The target is a glutaredoxin family protein from Pseudomonadota.

Target sequence: MLVLYGRSPCHLCDLMAEELRALGVPFDKVDVDADPALAARYGTRVPVLAERDGIEICHGRMDRARLRARLGLE

Starting nanobody, numbered sequentially along the chain: QVQLQESGGGLEQAGDSLRLSCAASGLKIRYFHMGWFRQAPGKEREFVAYIKGNDGSTYYTNSVKGRFTISRDNAKNTVYLQMNSLKPEDTAVYYCARAKVLTGLRRPESYAYWGQGTQVTVSS

Modelled complex:
């Protein structure tokens, strides 16, 4: 289960969401500013793609090729 | 490279059970919606079932609901279709596929990376 930690407005967050949709990768979007703990953990690093248990897949600027590599798509 | 390999098909009698497997390589099935489709001779490929990658919820075409169960084993990177109470009308080549979009998952056009299929034949 994948979570995209981000905020609004955030251009890099929107780019990651668009690339995930283009790859057909389902995710939940969570606004880090809705929870002080999330803002402390992820706020300076958004967008952060992680599993819900906290295992980080990637963060920051991601193109389709890098997302494919990080998601194990060859 | 992405590859899906279906297996487990065969010749069965009406009322029998059969489990199909779809082993994936080159992709992690836990990150995608996955589906089963079937195609009888002279017919279009039709939707059977899908499982959502994000929460594991399952959906079925009406003619198989209550008889078929889609499931997955993320550790084995494999999707399954358990087929109970088989009917002659279930005779078809069964295909698994990875969804390439997030909606419209009953449509074959929403899927990519199709397997080569496994034949299921059910006699009366």
């Amino acid at each position: 289960m994948l979570v995209l930690y981000g905020r609004s407005p955030c251009h890099l967050c929107d780019l990651m969401a668009e690339e995930l949709r283009a790859l057909g990768v389902p995710f939940d979007k969570v606004d880090v500013d809705a929870d002080p703990a999330l803002a402390a953990r992820y706020g300076t690093r958004v967008p952060v793609l992680a599993e819900r248990d906290g295992i980080e897949i990637c963060h920051g600027r991601m193109d389709r090729a890098r997302l494919r590599a990080r998601l194990g798509l060859e | 490279q992405v590859q899906l390999q279906e297996s487990g098909g065969g010749l069965e009698q009406a009322g029998d059970s059969l489990r199909l497997s779809c082993a994936a390589s080159g992709l992690k099935i836990r990150y995608f919606h996955m589906g089963w489709f079937r195609q009888a001779p002279g017919k279009e490929r039709e939707f059977v079932a899908y499982i959502k990658g994000n929460d594991g919820s399952t959906y079925y075409t009406n003619s198989v609901k209550g008889r078929f169960t889609i499931s997955r084993d993320n550790a084995k990177n494999t999707v399954y279709l358990q087929m109970n109470s088989l009917k002659p009308e279930d005779t078809a080549v069964y295909y698994c596929a990875r969804a390439k979009v997030l909606t419209g998952l009953r449509r074959p056009e929403s899927y990519a990376y199709w397997g080569q299929g496994t034949q299921v034949t059910v006699s009366s």

Every structure and every change in affinity here is predicted by computer, not measured.

## Candidate 1: Asn54 and Ala99

We begin with two swaps in the nanobody, N54W in CDR2 and A99L in CDR3. Predicted affinity decreases sharply. Originally, Asn54 rests against the target's Pro26 and Ala99 grazes its Gly24; now the binder has no reliable placement. Both replacements are bulkier, so crowding is plausible, but we can't say which is responsible. The starting design remains the current lead.

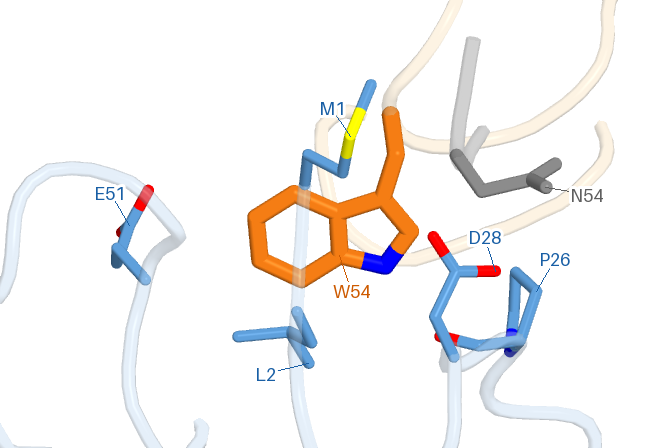
N54W laid onto the earlier pose, with the old side chain in gray, the new one in orange, and target residues including Met1, Leu2 and Pro26 in blue. The close-ups each come from a single predicted structure, whose polar contacts are dashed; the description keeps to bonds found in a majority of the models.

## Candidate 2: Val101

Next is V101S, in CDR3, and predicted affinity increases. Valine and serine both just brush the target's Gly24, so the contacts don't explain the gain. Perhaps a small polar side chain suits a position with so little to bury. This becomes the current lead.

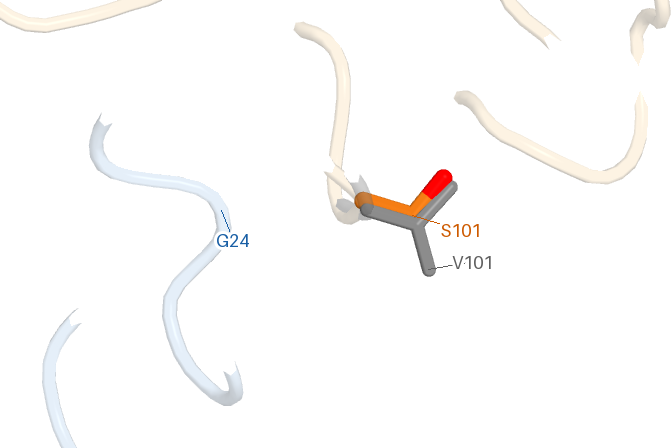
V101S beside the target's Gly24.

## Candidate 3: Ser57 and Ser101

Here S57T in CDR2 comes with S101V, which restores the valine. Predicted affinity decreases. Position 57 has no lasting contact either way, and 101 still skims the target's Gly24. However, a hydrogen bond from the binder's Arg98 to the backbone of target Leu23 disappears. The result fits a preference for serine at 101, though threonine may contribute. We keep neither swap.

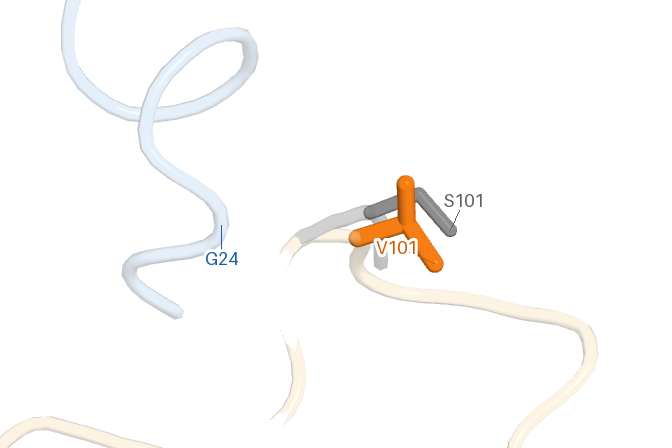
S101V with the target's Gly24.

## Candidate 4: Leu27

Moving to CDR1, we try L27G. The decrease in predicted affinity is large. In the current lead, Leu27 forms a backbone-to-backbone hydrogen bond with Gly72, near the target's C-terminus. Glycine has the same backbone groups, yet the complex can't be modelled with confidence. The leucine side chain may help hold the loop in shape, so it stays.

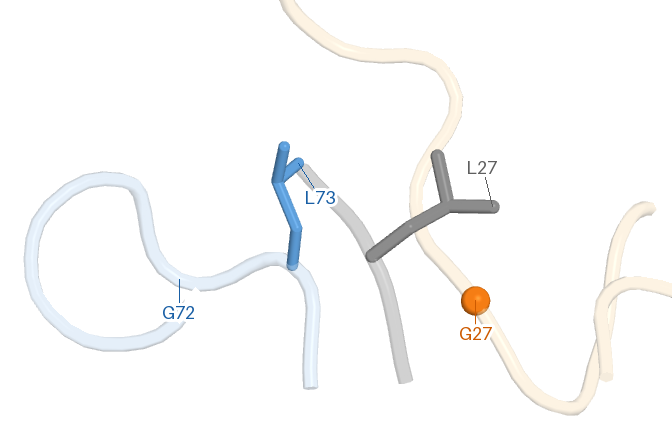
L27G near the target's Gly72 and Leu73.

## Candidate 5: Leu27

With L27N at the same position, predicted affinity decreases. The bond to target Gly72 gives way to one with the backbone of Leu73, a residue Asn27 also leans against. The binder's Phe32 gains contact with target Gly24, while its Arg98 loses the bond to Leu23. These new contacts apparently fail to make up for what is lost, and we keep leucine.

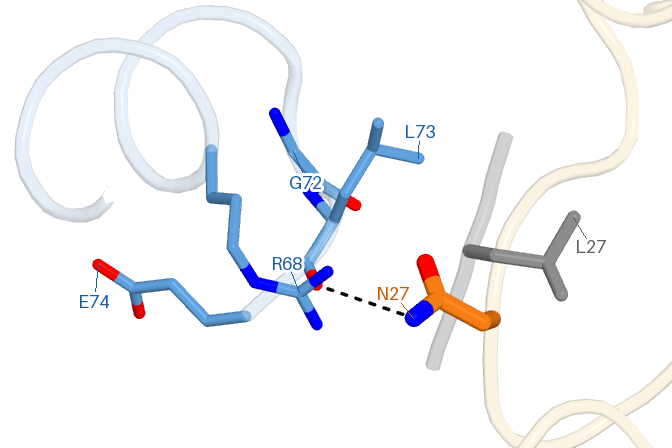
L27N with the target's Arg68, Gly72, Leu73 and Glu74.

## Candidate 6: Leu102

Back in CDR3, the swap is L102P, and predicted affinity decreases steeply. Leu102 lies across the target's Arg21, Gly24, Val25 and Pro26, where a helix runs into a loop. With proline, no dependable binding arrangement emerges. Its ring has less reach and restricts the backbone, either of which could spoil that fit. The current lead stands.

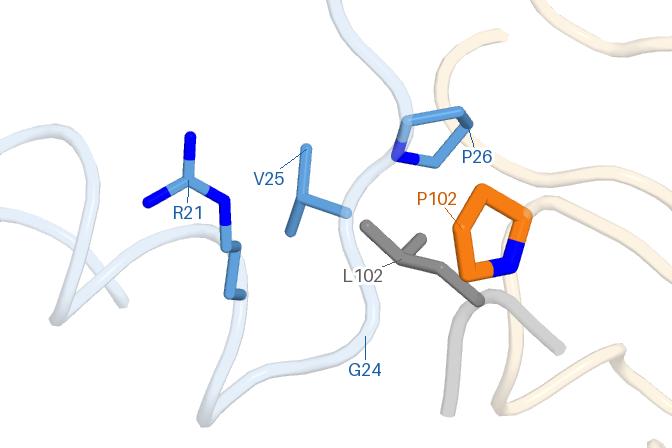
L102P against the target's Arg21, Gly24, Val25 and Pro26.

## Candidate 7: Leu102

Now take L102R. Predicted affinity decreases by a wide margin, and the binder's position again becomes uncertain. Arginine has reach, but it would bring positive charge to a largely nonpolar patch beside the target's own Arg21. Together with proline, this suggests the site needs leucine's shape and hydrophobicity. Leu102 stays.

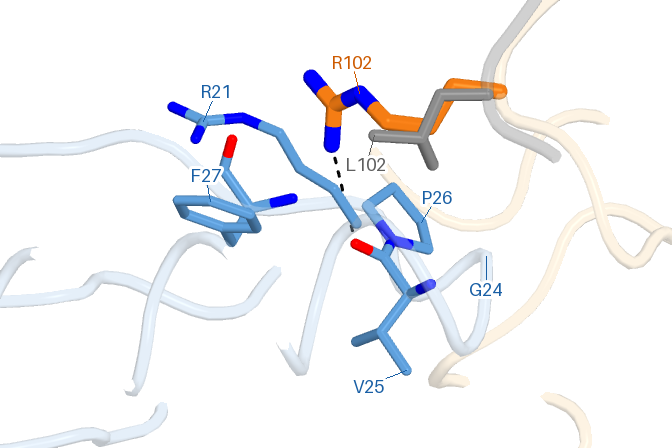
L102R with target residues including Arg21, Val25 and Pro26.

## Candidate 8: Lys100

Also in CDR3, K100M brings an increase in predicted affinity. Lysine lightly touches the target's Ala22, Leu23 and Gly24; methionine grazes only Gly24. Elsewhere, the binder's Phe32 gains contact with Gly24, its Leu27 loses the Gly72 bond, and its Tyr31 stops packing against Glu51. That mixed exchange offers no clear explanation, although an uncharged, hydrophobic chain may sit more comfortably here. Met100 joins Ser101 in the current lead.

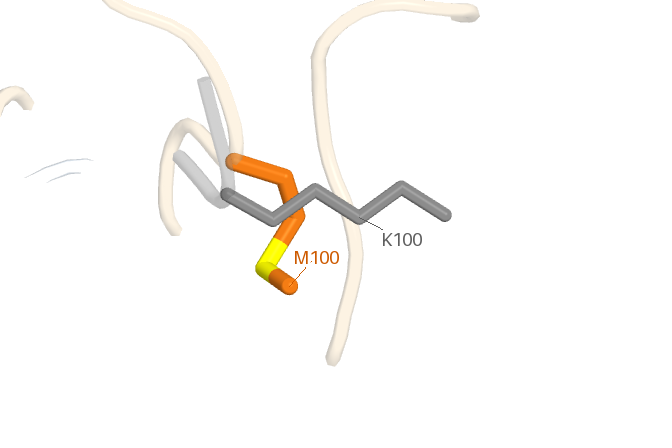
K100M, with no target residue close enough to be drawn.

## Candidate 9: Tyr31

Y31F removes a hydroxyl group from CDR1. Predicted affinity decreases dramatically. Tyr31 nestles against the target's Leu2 and Leu71 and hydrogen-bonds to Glu51, on a strand. Phenylalanine keeps the leucine contacts and adds target Ile57, but cannot make that bond; the binder's Phe32 also loses contact with Gly24. The hydroxyl probably anchors the ring in a way that extra hydrophobic contact can't replace. We retain tyrosine.

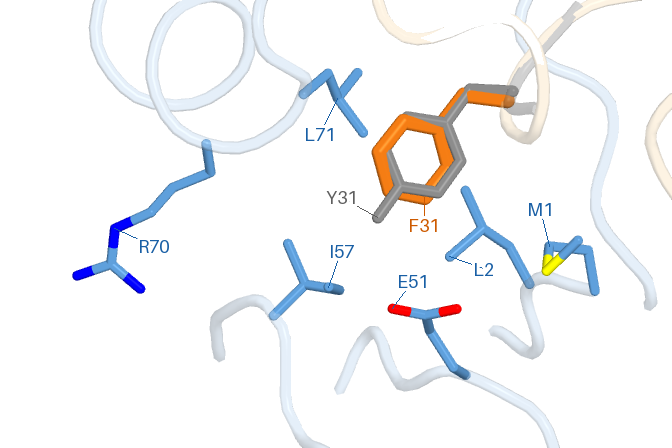
Y31F among target residues including Leu2, Glu51, Ile57 and Leu71.

## Candidate 10: Gly53

In CDR2 we try G53Q, and there is a large decrease in predicted affinity. Gly53 only brushes the target's Met1 and Pro26. Glutamine presses against Pro26, while the binder's Asn54 shifts from Pro26 to Met1 and its Tyr31 picks up target Ile57. A side chain at 53 seems to displace its neighbor from a useful position. Glycine stays.

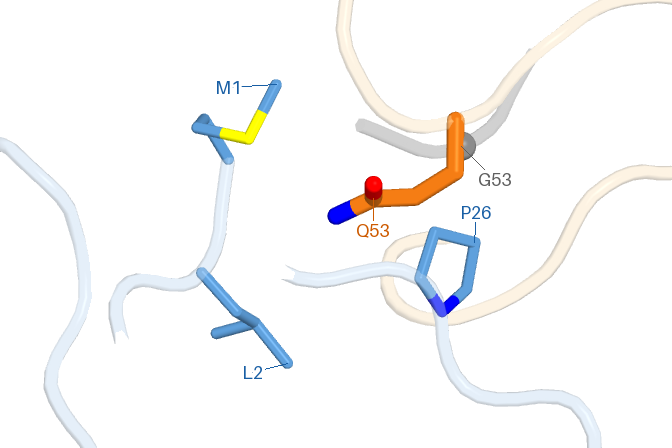
G53Q beside the target's Met1, Leu2 and Pro26.

## Candidate 11: Gly26 and Met100

This candidate pairs G26R in CDR1 with M100N in CDR3. Predicted affinity decreases. Gly26 has a backbone hydrogen bond with the target's last residue, Glu74, whereas arginine only skims Gly72 through Glu74. Asn100 makes faint contact from target Arg21 through Gly24, where methionine grazed just Gly24. Either the lost bond or the more polar residue at 100 could be costly, and neither swap is carried forward.

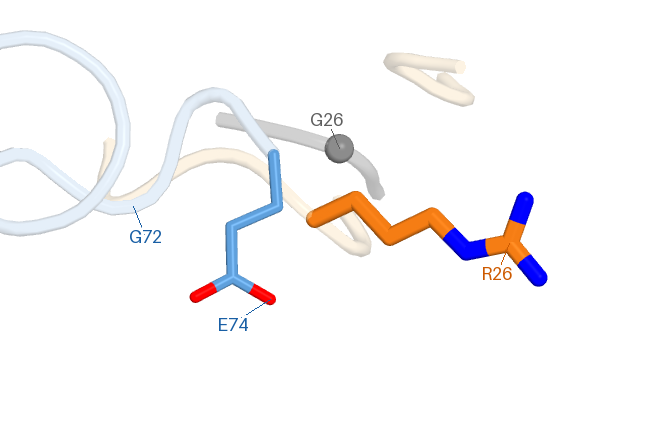
G26R near the target's Gly72 and Glu74.

## Candidate 12: Asn54 and Met100

Next, N54F is combined with M100K, the return of lysine. Predicted affinity decreases heavily. In the current lead, Asn54 meets the target's Pro26 and Met100 brushes its Gly24, but this candidate finds no convincing placement. Lysine was compatible with a defined complex earlier, which puts more suspicion on phenylalanine. We discard both.

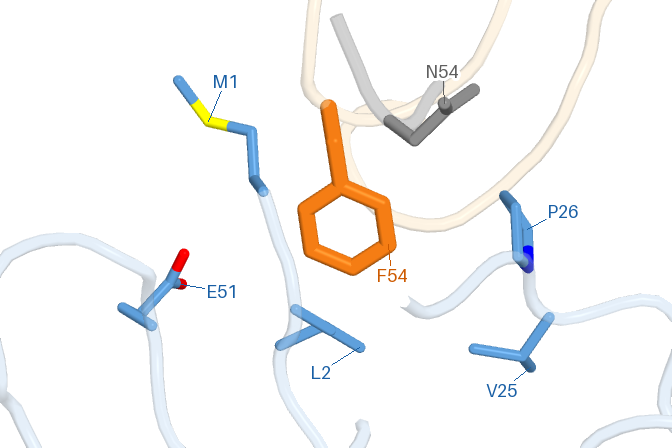
N54F laid onto the earlier pose, with target residues including Met1, Leu2 and Pro26.

## Candidate 13: Asn54

What about N54F alone? Predicted affinity decreases sharply, and again the complex is unresolved, so phenylalanine is enough to cause the loss. Aromatic rings often stack well on proline, but the space by target Pro26 appears better suited to compact, polar asparagine. That also fits the earlier candidate carrying tryptophan. Asn54 stays.

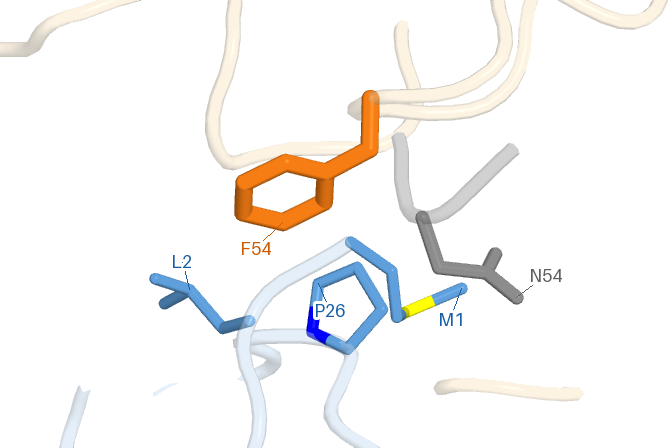
N54F with the target's Met1, Leu2 and Pro26.

## Candidate 14: Leu27

With L27W, we see a steep decrease in predicted affinity. Leucine in the current lead only grazes the target's Gly72 and Leu73, and tryptophan does no more, while the binder's Arg98 loses its bond to target Leu23. Since smaller and polar replacements also fare worse, leucine's particular shape may be what supports the loop. The current lead is unchanged.

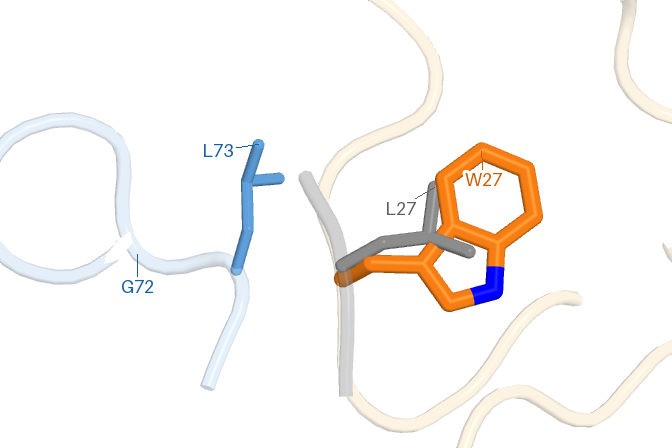
L27W beside the target's Gly72 and Leu73.

## Candidate 15: Gly26 and Phe32

Two CDR1 swaps come together, G26R and F32L, and predicted affinity increases. Arg26 again trades the backbone bond with target Glu74 for glancing contacts. Phe32 lay against the target's Gly24, Val25 and Leu73; the smaller leucine keeps only Leu73.

Their neighbors make gains. The binder's Leu27 settles against Leu73, its Lys28 forms a backbone-to-backbone hydrogen bond with Gly72, and its Tyr31 packs against Glu51 again. CDR1 seems to reseat along the target's tail, though we can't credit either swap individually. Both enter the current lead.

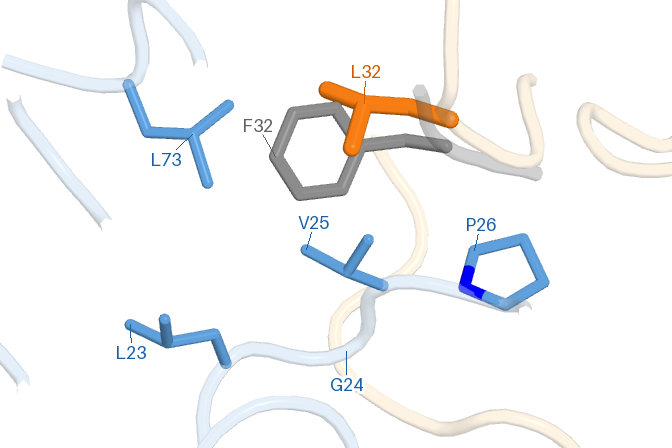
F32L with target residues including Gly24, Val25 and Leu73.

## Candidate 16: Tyr31 and Gly53

We now combine Y31V in CDR1 with G53R in CDR2. Predicted affinity decreases greatly, leaving no trustworthy model of the complex. Valine lacks both the ring that meets the target's Leu2 and Leu71 and the hydroxyl that bonds to Glu51. Arginine adds bulk where glycine skimmed target Met1 and Pro26. Each echoes an earlier loss, but their shares can't be separated. Neither is kept.

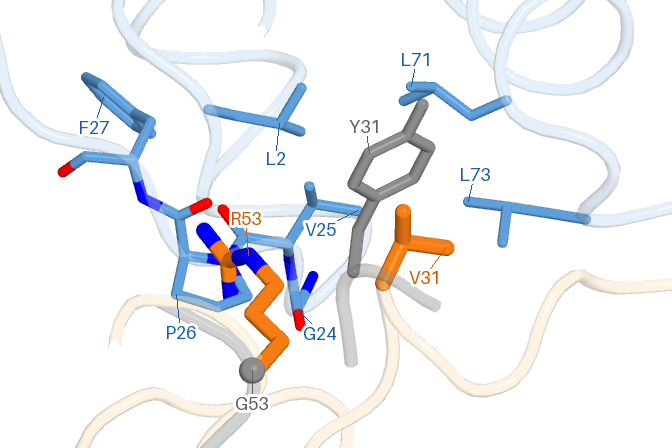
Y31V and G53R laid onto the earlier pose, with target residues including Leu2, Pro26 and Leu71.

## Candidate 17: Leu27 and Ala99

For L27V in CDR1 with A99L in CDR3, the decrease in predicted affinity is substantial. Valine rests on the target's Leu73 just as leucine did, and position 99 still only grazes its Gly24. The contacts leave the loss unexplained; altered packing within the binder's loops is one possibility. The current lead holds.

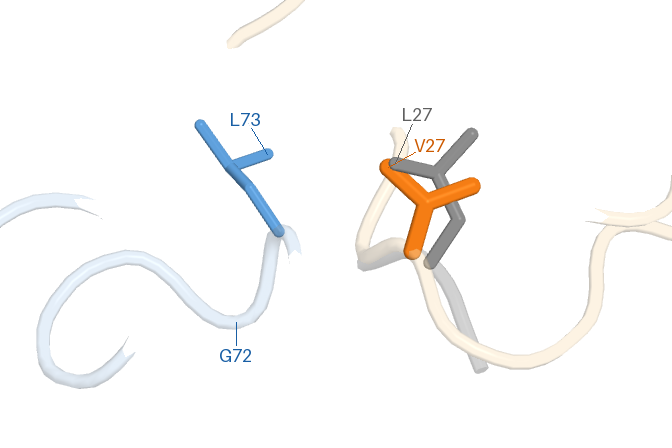
L27V near the target's Gly72 and Leu73.

## Candidate 18: Lys28 and Ala99

Here the swaps are K28L in CDR1 and A99T in CDR3. Predicted affinity decreases sharply. Lys28 lies against the target's Gly72 and bonds to its backbone, while Ala99 brushes its Gly24; after the swaps, the binder can't be placed reliably. Leucine might disturb the backbone pairing, or threonine might crowd CDR3. We keep neither.

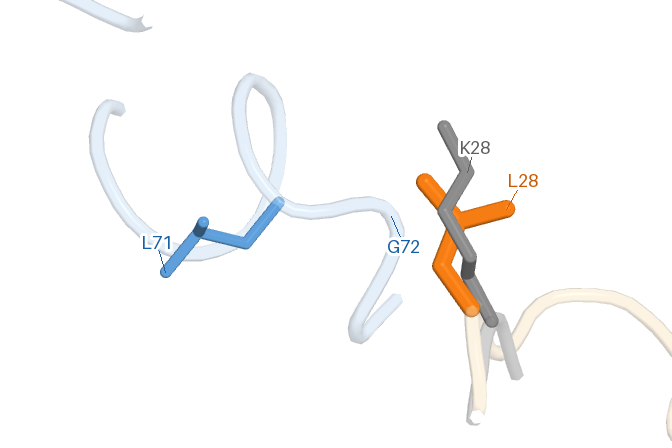
K28L beside the target's Leu71 and Gly72.

## What the predictions favor

The best design overall is candidate 15, carrying G26R, F32L, K100M and V101S. Its predicted affinity is far higher than the starting design's, although the modelled interface is only moderately confident.

Final sequence: QVQLQESGGGLEQAGDSLRLSCAASRLKIRYLHMGWFRQAPGKEREFVAYIKGNDGSTYYTNSVKGRFTISRDNAKNTVYLQMNSLKPEDTAVYYCARAMSLTGLRRPESYAYWGQGTQVTVSS

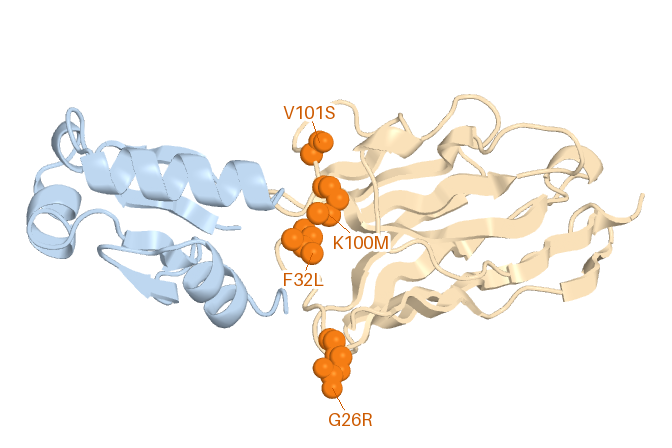
The whole final complex, with the target in pale blue, the binder in pale orange, and side chains that differ from the start as orange spheres.

In CDR1, the predictions favor tyrosine at 31, with its ring against the target's Leu2 and Leu71 and its hydroxyl bonded to Glu51. The binder's Arg30 adds a salt bridge to that glutamate. Along the target's tail, they favor leucines at 27 and 32 against Leu73, with Lys28 pairing backbones with Gly72. Leu32 and Arg26 are supported only as a pair.

Around the target's Pro26, they favor hydrophobic Leu102, compact Asn54 and no side chain at 53. The binder's His33 also meets Pro26, and its Arg98 bonds to the backbone of Leu23, though these two, like Arg30, are never varied. At the edge of the interface, methionine at 100 and serine at 101 are preferred despite making little contact.

The changes to avoid are losing the hydroxyl at 31, adding bulk at 53 or an aromatic ring at 54, putting proline or positive charge at 102, and replacing Leu27. Every candidate that enlarges Ala99 also fares much worse, though always alongside another swap. This target appears to reward well-fitted loops and specific hydrogen bonds more than larger side chains.